The starting design was a 64-residue minibinder modelled against an ASCH domain-containing protein from the Patescibacteria group.

Target sequence: MVKSTTETKRAVGSKVHTLRFRAADQEIFSAIKNGKKKVETRASSTRYESITKGDILRFVCGKLEFQKRTSAVKKFGSVKAMLREYKPMEINPNIKTASELKKMYNSFSGYREKIKRYGLLALELK

Starting binder sequence: NLAAILKNFGEEELRMLMEMLEKLRSAIESGEFEKAAEIYQEILEFIEDMANPSGQNGFAKQKQ

A model of the two together, with the target as the first chain:
């Protein structure tokens, strides 16, 4: 007699988004696959704005690929704000401190400005 | 800006980009414009992904 049908909420139909890596970055690609890198980050942009919780991310590096589900999508106004929620090693397992992580982002051409202007997107992975 | 992005491409990325550009050219020459638009979008996404750091984009070029 119970019949809980609360599924007006959600249809199947998680979208699949492909994210590509340079061959030189295969170590980080592998860290996502093996769970050591728990949070993927990107400077926010229209390229990534359609990614929502529950979507599938298809990670590709050369001929290698695998999928993960996005368990959370969060946006931050700065690296400092993001590091209140995540440890640096969750983002890059080779980086132990906030200072090192900030240096990493600043080493990318124009990335400090992109983060300042558009924000930083964090994709939690399962 | 494109030139700076391409500086981070290795030989494999350049090869893949050239393959996608050839597919784009072929689709346009064949009049397959819907397919060409899809390929063009894929090229843009490829370029943005390769320029968007996943934690190693600039570091990997530093030899220690």
């Amino acid at each position: 007699m119970v019949k809980s049908t609360t599924e007006t909420k959600r249809a199947v139909g998680s979208k699949v988004h492909t994210l590509r890596f340079r061959a030189a970055d295969q170590e980080i690609f592998s860290a996502i696959k093996n769970g050591k890198k728990k949070v993927e980050t990107r400077a926010s942009s229209t390229r990534y704005e359609s990614i929502t919780k529950g979507d599938i991310l298809r990670f590709v590096c050369g001929k290698l690929e695998f999928q993960k589900r996005t368990s959370a999508v969060k946006k931050f106004g700065s690296v400092k704000a993001m590091l209140r929620e995540y440890k640096p090693m969750e983002i890059n397992p080779n980086i132990k401190t906030a200072s090192e992580l900030k240096k990493m982002y600043n080493s990318f051409s124009g990335y400090r400005e992109k983060i300042k202007r558009y924000g930083l997107l964090a994709l939690e992975l399962k | 800006n494109l030139a700076a992005i391409l500086k981070n491409f290795g030989e494999e990325e350049l090869r893949m980009l050239m393959e996608m550009l050839e597919k784009l050219r072929s689709a346009i020459e064949s009049g397959e414009f819907e397919k060409a638009a899809e390929i063009y979008q894929e090229i843009l996404e490829f370029i943005e992904d390769m320029a968007n750091p996943s934690g190693q984009n600039g570091f990997a070029k530093q030899k220690q």

The binder sat mainly on its third helix and the loop that follows. In that helix, D49 formed salt bridges with target R42 and R47, and M50 lay across target R20, F21 and R22. The loop ran past target F108 and Y111, while binder N8, E12 and E13 met target R22 and A23. All structures and outcomes here were computed, and none was tested experimentally.

The first mutant, N to P at position 57, was predicted to bind about as well as the starting design, which remained the current lead. Proline gave up the asparagine's hydrogen bond to target R22, stayed against target F108 and added target M104. The new nonpolar contact may have offset the lost bond.

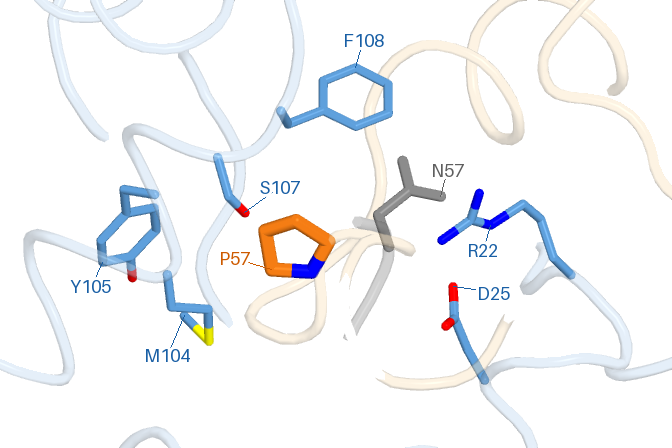
N to P at position 57 near target R22, M104 and F108, with the old side chain gray, the new one orange and target residues blue. Each close-up shows one of several predicted models, with close polar atoms joined by dashes; the text follows the consensus of the predictions, so the two can differ.

The pair N to G at position 52 and F to Y at position 59 matched the current lead in the predictions and was not kept. Glycine lost the hydrogen bonds to target A43 and Y111, and the binder shifted. Tyrosine retained target K103 and M104 and reached target I95. New contacts, including a salt bridge from binder E45 to target R47, may have compensated.

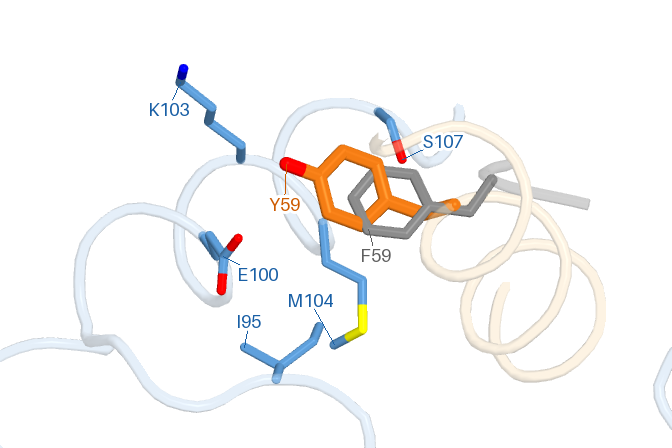
F to Y at position 59, with target I95, K103 and M104.

Compared with the current lead, the binder carrying D to Y at position 49 and P to S at position 53 showed a large predicted loss of affinity. It could not be placed reliably on the target. The aspartate had paired with target R42 and R47, and the proline had rested against target F108 and Y111. A bulky, neutral ring among arginines was a plausible cause, but the mutations were not separated.

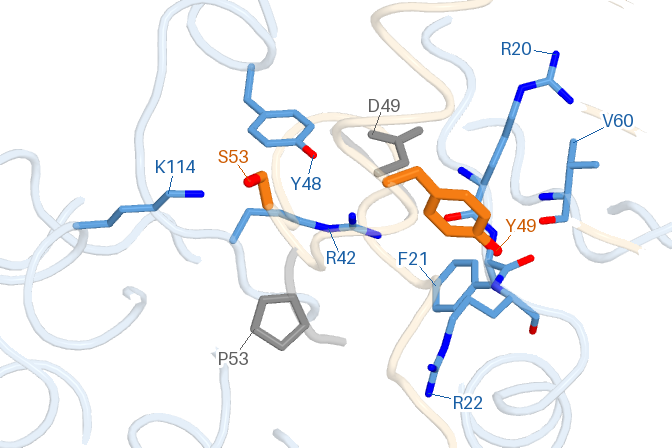
D to Y at position 49 and P to S at position 53, laid onto the earlier pose, with target R20, R22, R42 and Y48.

With E to D at position 13 and A to N at position 51, predicted binding was favoured, and this mutant became the current lead. The shorter acid in the second helix still lay against target R22 and hydrogen-bonded to the backbone of target A23. Neither residue at position 51 touched the target consistently. The contacts therefore did not explain the gain or show which mutation supplied it.

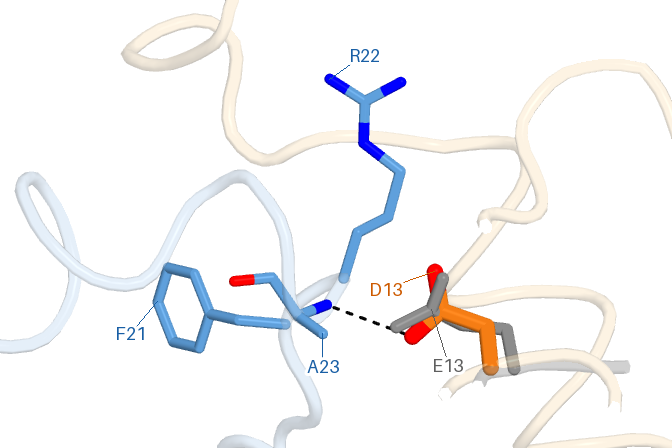
E to D at position 13, with target F21, R22 and A23.

After D to P at position 13 and E to A at position 48, the modelled hold on the target was much looser than the current lead's. Both positions stayed beside their target arginines, but each lost a hydrogen bond, to target A23 and S45 respectively. Proline can also disturb a helix, so either mutation could have been responsible.

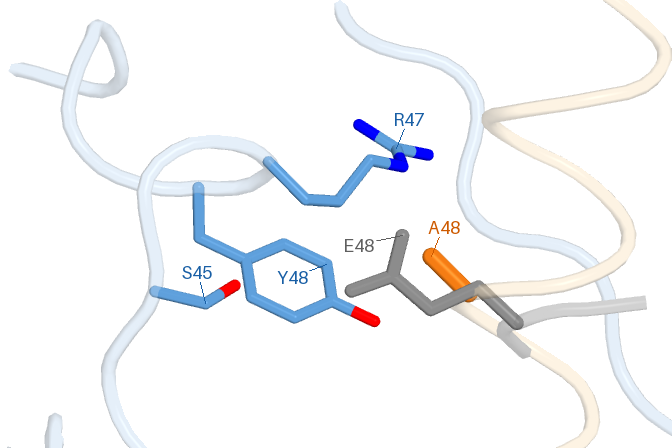
E to A at position 48, with target S45, R47 and Y48.

The mutant with D to K at position 13 and M to V at position 50 was predicted to be a far weaker binder than the current lead. No dependable binding arrangement emerged. Lysine would bring positive charge next to target R22, and the short, branched valine might not span target R20 to R22 as methionine had. Their separate effects were unknown.

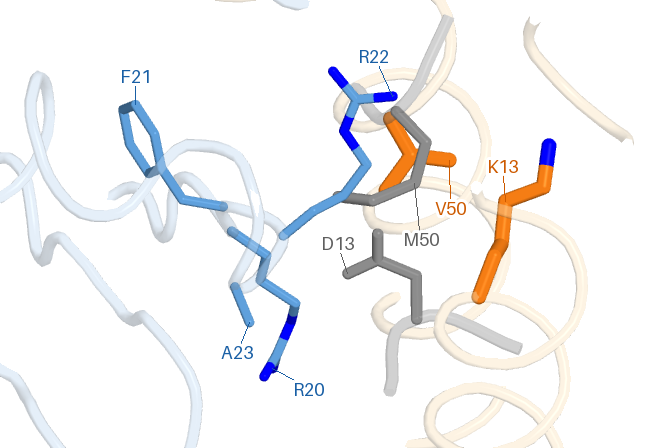
D to K at position 13 and M to V at position 50, with target R20, F21, R22 and A23.

Combining P to I at position 53 with K to H at position 61 left the design computationally level with the current lead, which was retained. Isoleucine kept contact with target R22 and F108 and the backbone hydrogen bond to target Y111, suggesting that another nonpolar residue could serve here. Histidine replaced a salt bridge to target E27 with a hydrogen bond.

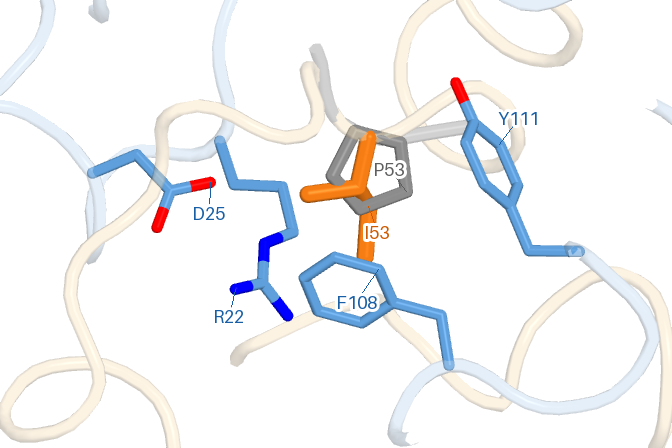
P to I at position 53, with target R22, F108 and Y111.

Relative to the current lead, Q to N at position 56 with N to P at position 57 brought little change in predicted affinity and was set aside. The glutamine had only grazed the target, whereas the new asparagine settled against target F108. Proline lost the hydrogen bond to target R22 and the contact with target I28, so gains and losses may have cancelled.

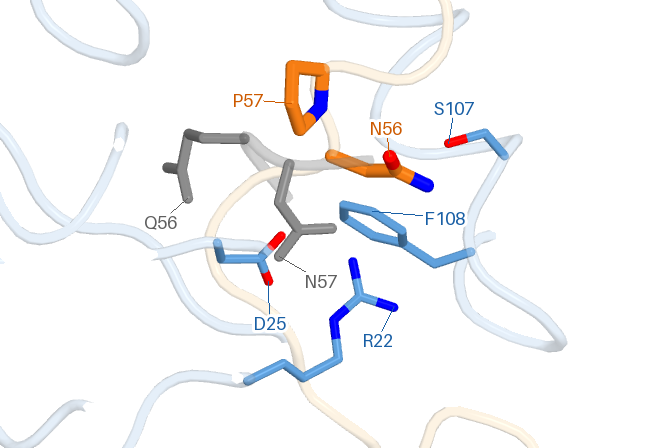
Q to N at position 56 and N to P at position 57, with the old binder laid onto the new pose, near target R22, D25 and F108.

Under Q to T at position 56, the modelled interaction was favoured, and the mutant became the current lead. Threonine hydrogen-bonded to target D25, bonded through its backbone to target N92 and leaned against target F108. Binder N57 also gained a hydrogen bond to target E27. A compact side chain with both a hydroxyl and a methyl group appeared to suit this partly acidic, partly aromatic site.

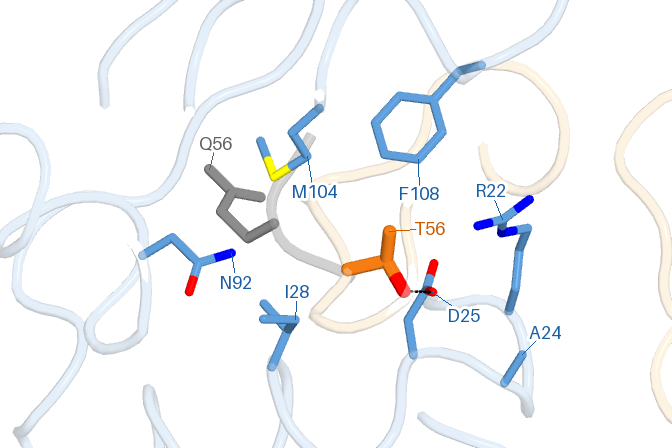
Q to T at position 56, with target D25, N92 and F108.

With K to R at position 7 and E to F at position 45, the predicted hold was much looser than the current lead's. Phenylalanine remained against target R47 but could not reproduce the glutamate's salt bridges to target R20 and R47. Arginine scarcely reached target S109, and neighbouring binder N8 lost its hydrogen bonds to target R22 and S109. Either set of losses could have mattered.

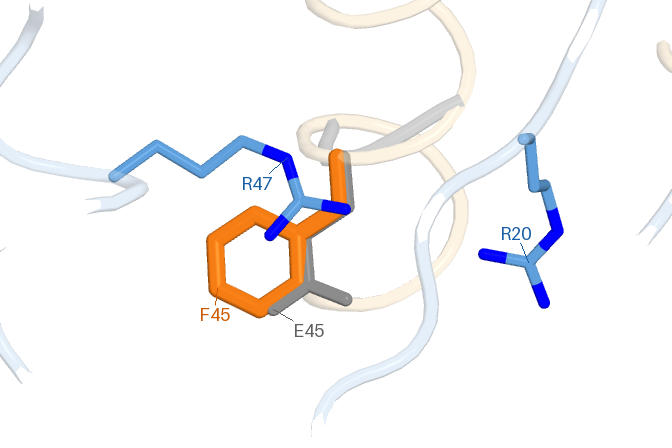
E to F at position 45, with target R20 and R47.

The mutant with G to V at position 55 was predicted to be a weaker binder than the current lead. Valine made new contacts with target M104, Y105, F108 and Y111, where glycine had made almost none. However, binder K7 lost contact with target S109, and binder N8 lost its hydrogen bonds. The branched side chain may have constrained the loop, filling one pocket at the expense of the wider fit.

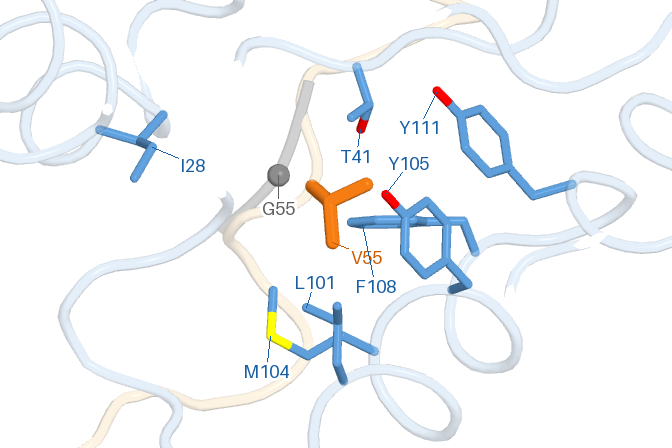
G to V at position 55, with target M104, Y105, F108 and Y111.

Together, K to A at position 7 and M to R at position 16 outperformed the current lead in the predictions, and both were carried forward. Alanine kept only a faint contact with target S109. Arginine, in the second helix, hydrogen-bonded to the backbone of target G62, which methionine had merely touched, and binder D49 gained a salt bridge to target R20. These polar contacts may explain the gain, although neither mutation was tried alone.

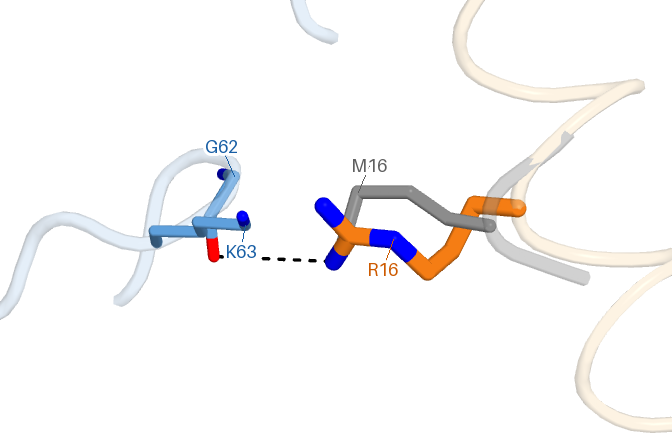
M to R at position 16, with target G62 and K63.

Against the current lead, the binder carrying N to L at position 52 showed a large loss of predicted affinity. The asparagine had nestled among target R42, A43, Y48 and Y111, hydrogen-bonding to all but Y48. Leucine only brushed target F108 and Y111, the binder shifted, and its N8 contacts were lost. Since glycine had been tolerated in an earlier double mutant, nonpolar bulk in a polar site may have mattered alongside the missing bonds.

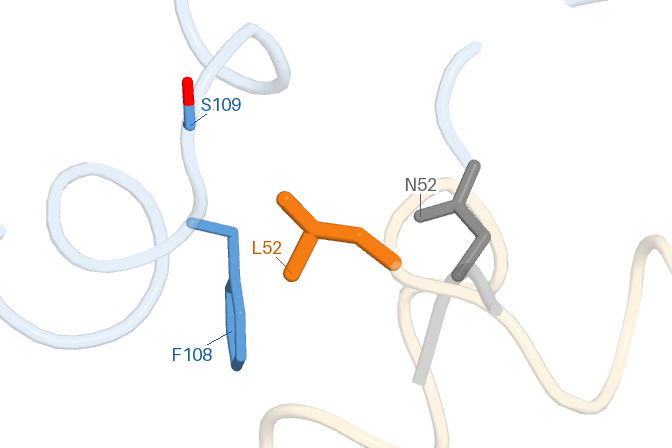
N to L at position 52, with the old binder laid onto the new pose, near target F108 and S109.

With N to W at position 52 and T to W at position 56, predicted binding was strongly disfavoured relative to the current lead. Binder W52 lay against target Y111 and K114 without the asparagine's hydrogen bonds. Binder W56 reached target N92, N94 and M104 but lost the bond to target D25, and binder N8 again let go. The rings were probably too large, though their effects were not separable.

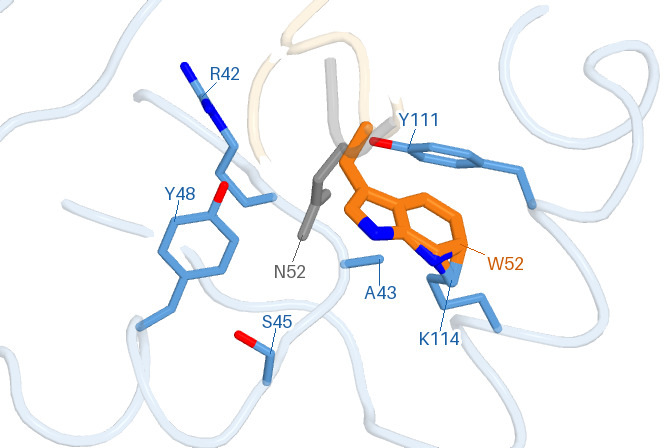
N to W at position 52, with target R42, A43, Y48, Y111 and K114.

After I to L at position 5 and A to L at position 60, the modelled hold was neither firmer nor looser than the current lead's, and neither mutation was kept. Position 5, in the first helix, had no lasting target contact before or after. Binder L60 touched target N94 and binder K61 paired with target E27, but these peripheral additions seemed to contribute little.

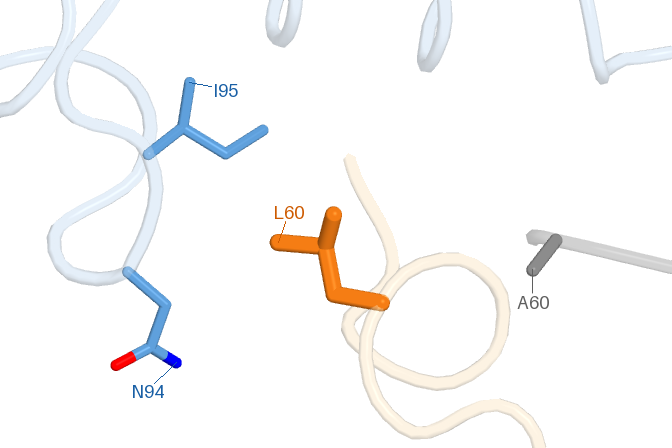
A to L at position 60, with the old binder laid onto the new pose, near target N94 and I95.

The mutant with D to E at position 49 was predicted to be a far weaker binder than the current lead. Glutamate kept the salt bridges to target R20 and R47 and added one to target R42, but lost the hydrogen bond to target Y48. Binder F46, N52 and T56 also lost their respective contacts with target R20, Y48 and D25. The extra methylene probably displaced neighbouring interactions, suggesting that length mattered as well as charge.

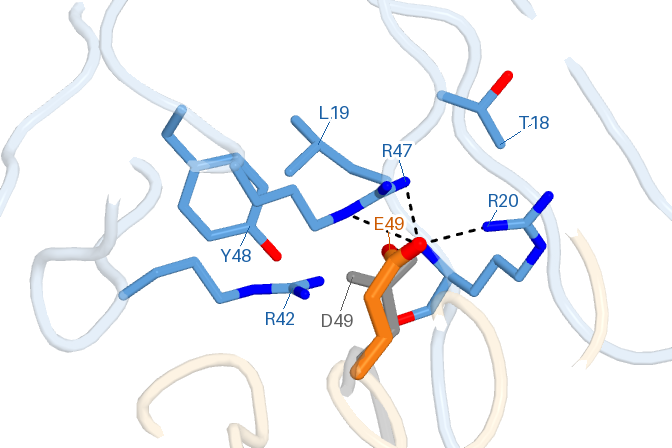
D to E at position 49, with target R20, R42, R47 and Y48.

The combination of N to P at position 57 and F to S at position 59 matched the current lead in the predictions and was not adopted. Proline exchanged hydrogen bonds to target E27 and N94 for contact with target I95. Serine abandoned the phenylalanine's contacts with target K103, M104 and S107. This stretch seemed adaptable, perhaps helped by a new salt bridge from binder E48 to target K114.

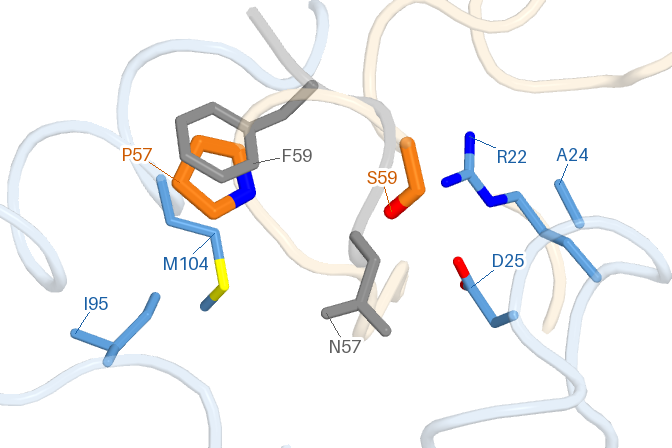
N to P at position 57 and F to S at position 59, with the old binder laid onto the new pose, near target D25, I95 and M104.

Compared with the current lead, F to T at position 59 produced essentially no change in predicted affinity and was not kept. Threonine made no persistent target contact, while binder N8 gained one with target F108. The aromatic ring's contacts therefore appeared dispensable.

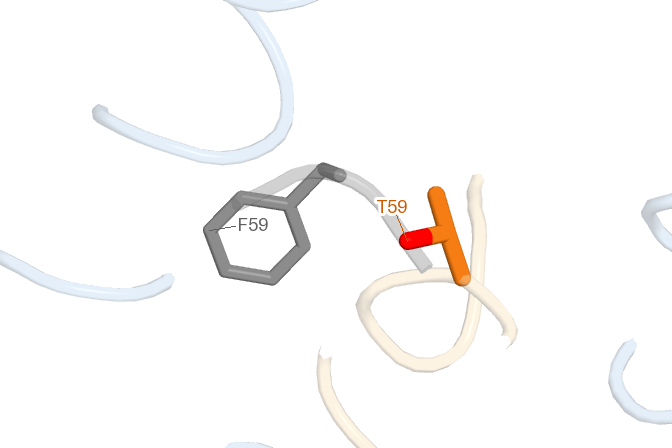
F to T at position 59, with the old binder laid onto the new pose and no target residue close enough to be drawn.

The best design overall carried K to A at position 7, E to D at position 13, M to R at position 16, A to N at position 51 and Q to T at position 56. It was predicted to bind far better than the starting design, through a confidently modelled interface.

Final binder sequence: NLAAILANFGEEDLRRLMEMLEKLRSAIESGEFEKAAEIYQEILEFIEDMNNPSGTNGFAKQKQ

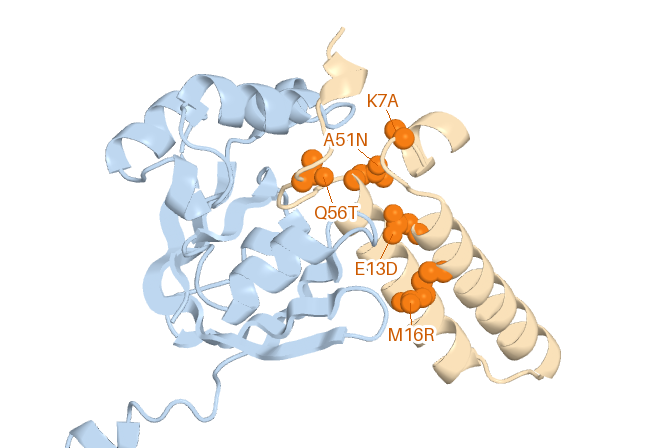
The whole final complex, with the target pale blue, the binder pale orange and side chains that differ from the start as orange spheres.

For this target, the predictions favoured short, polar side chains at three binder positions: aspartate at 49 facing target R20, R47 and Y48, asparagine at 52 among target R42, A43 and Y111, and threonine at 56 between target D25 and F108. Glycine was preferred to valine at 55. Evidence from paired mutations also supported acids at binder positions 13, 45 and 48, methionine at 50 and arginine at 16. Binder position 53 accepted either proline or isoleucine, while 57 and 59 to 61 tolerated the changes tried.

The predictions argued against lengthening the acid at binder position 49, placing large nonpolar residues at 52 and stripping acids from the face that meets the target's arginines. Extra local contacts did not guarantee an improvement, and every mutant that broke the hydrogen bond from binder N8 to target R22 was predicted to bind more weakly.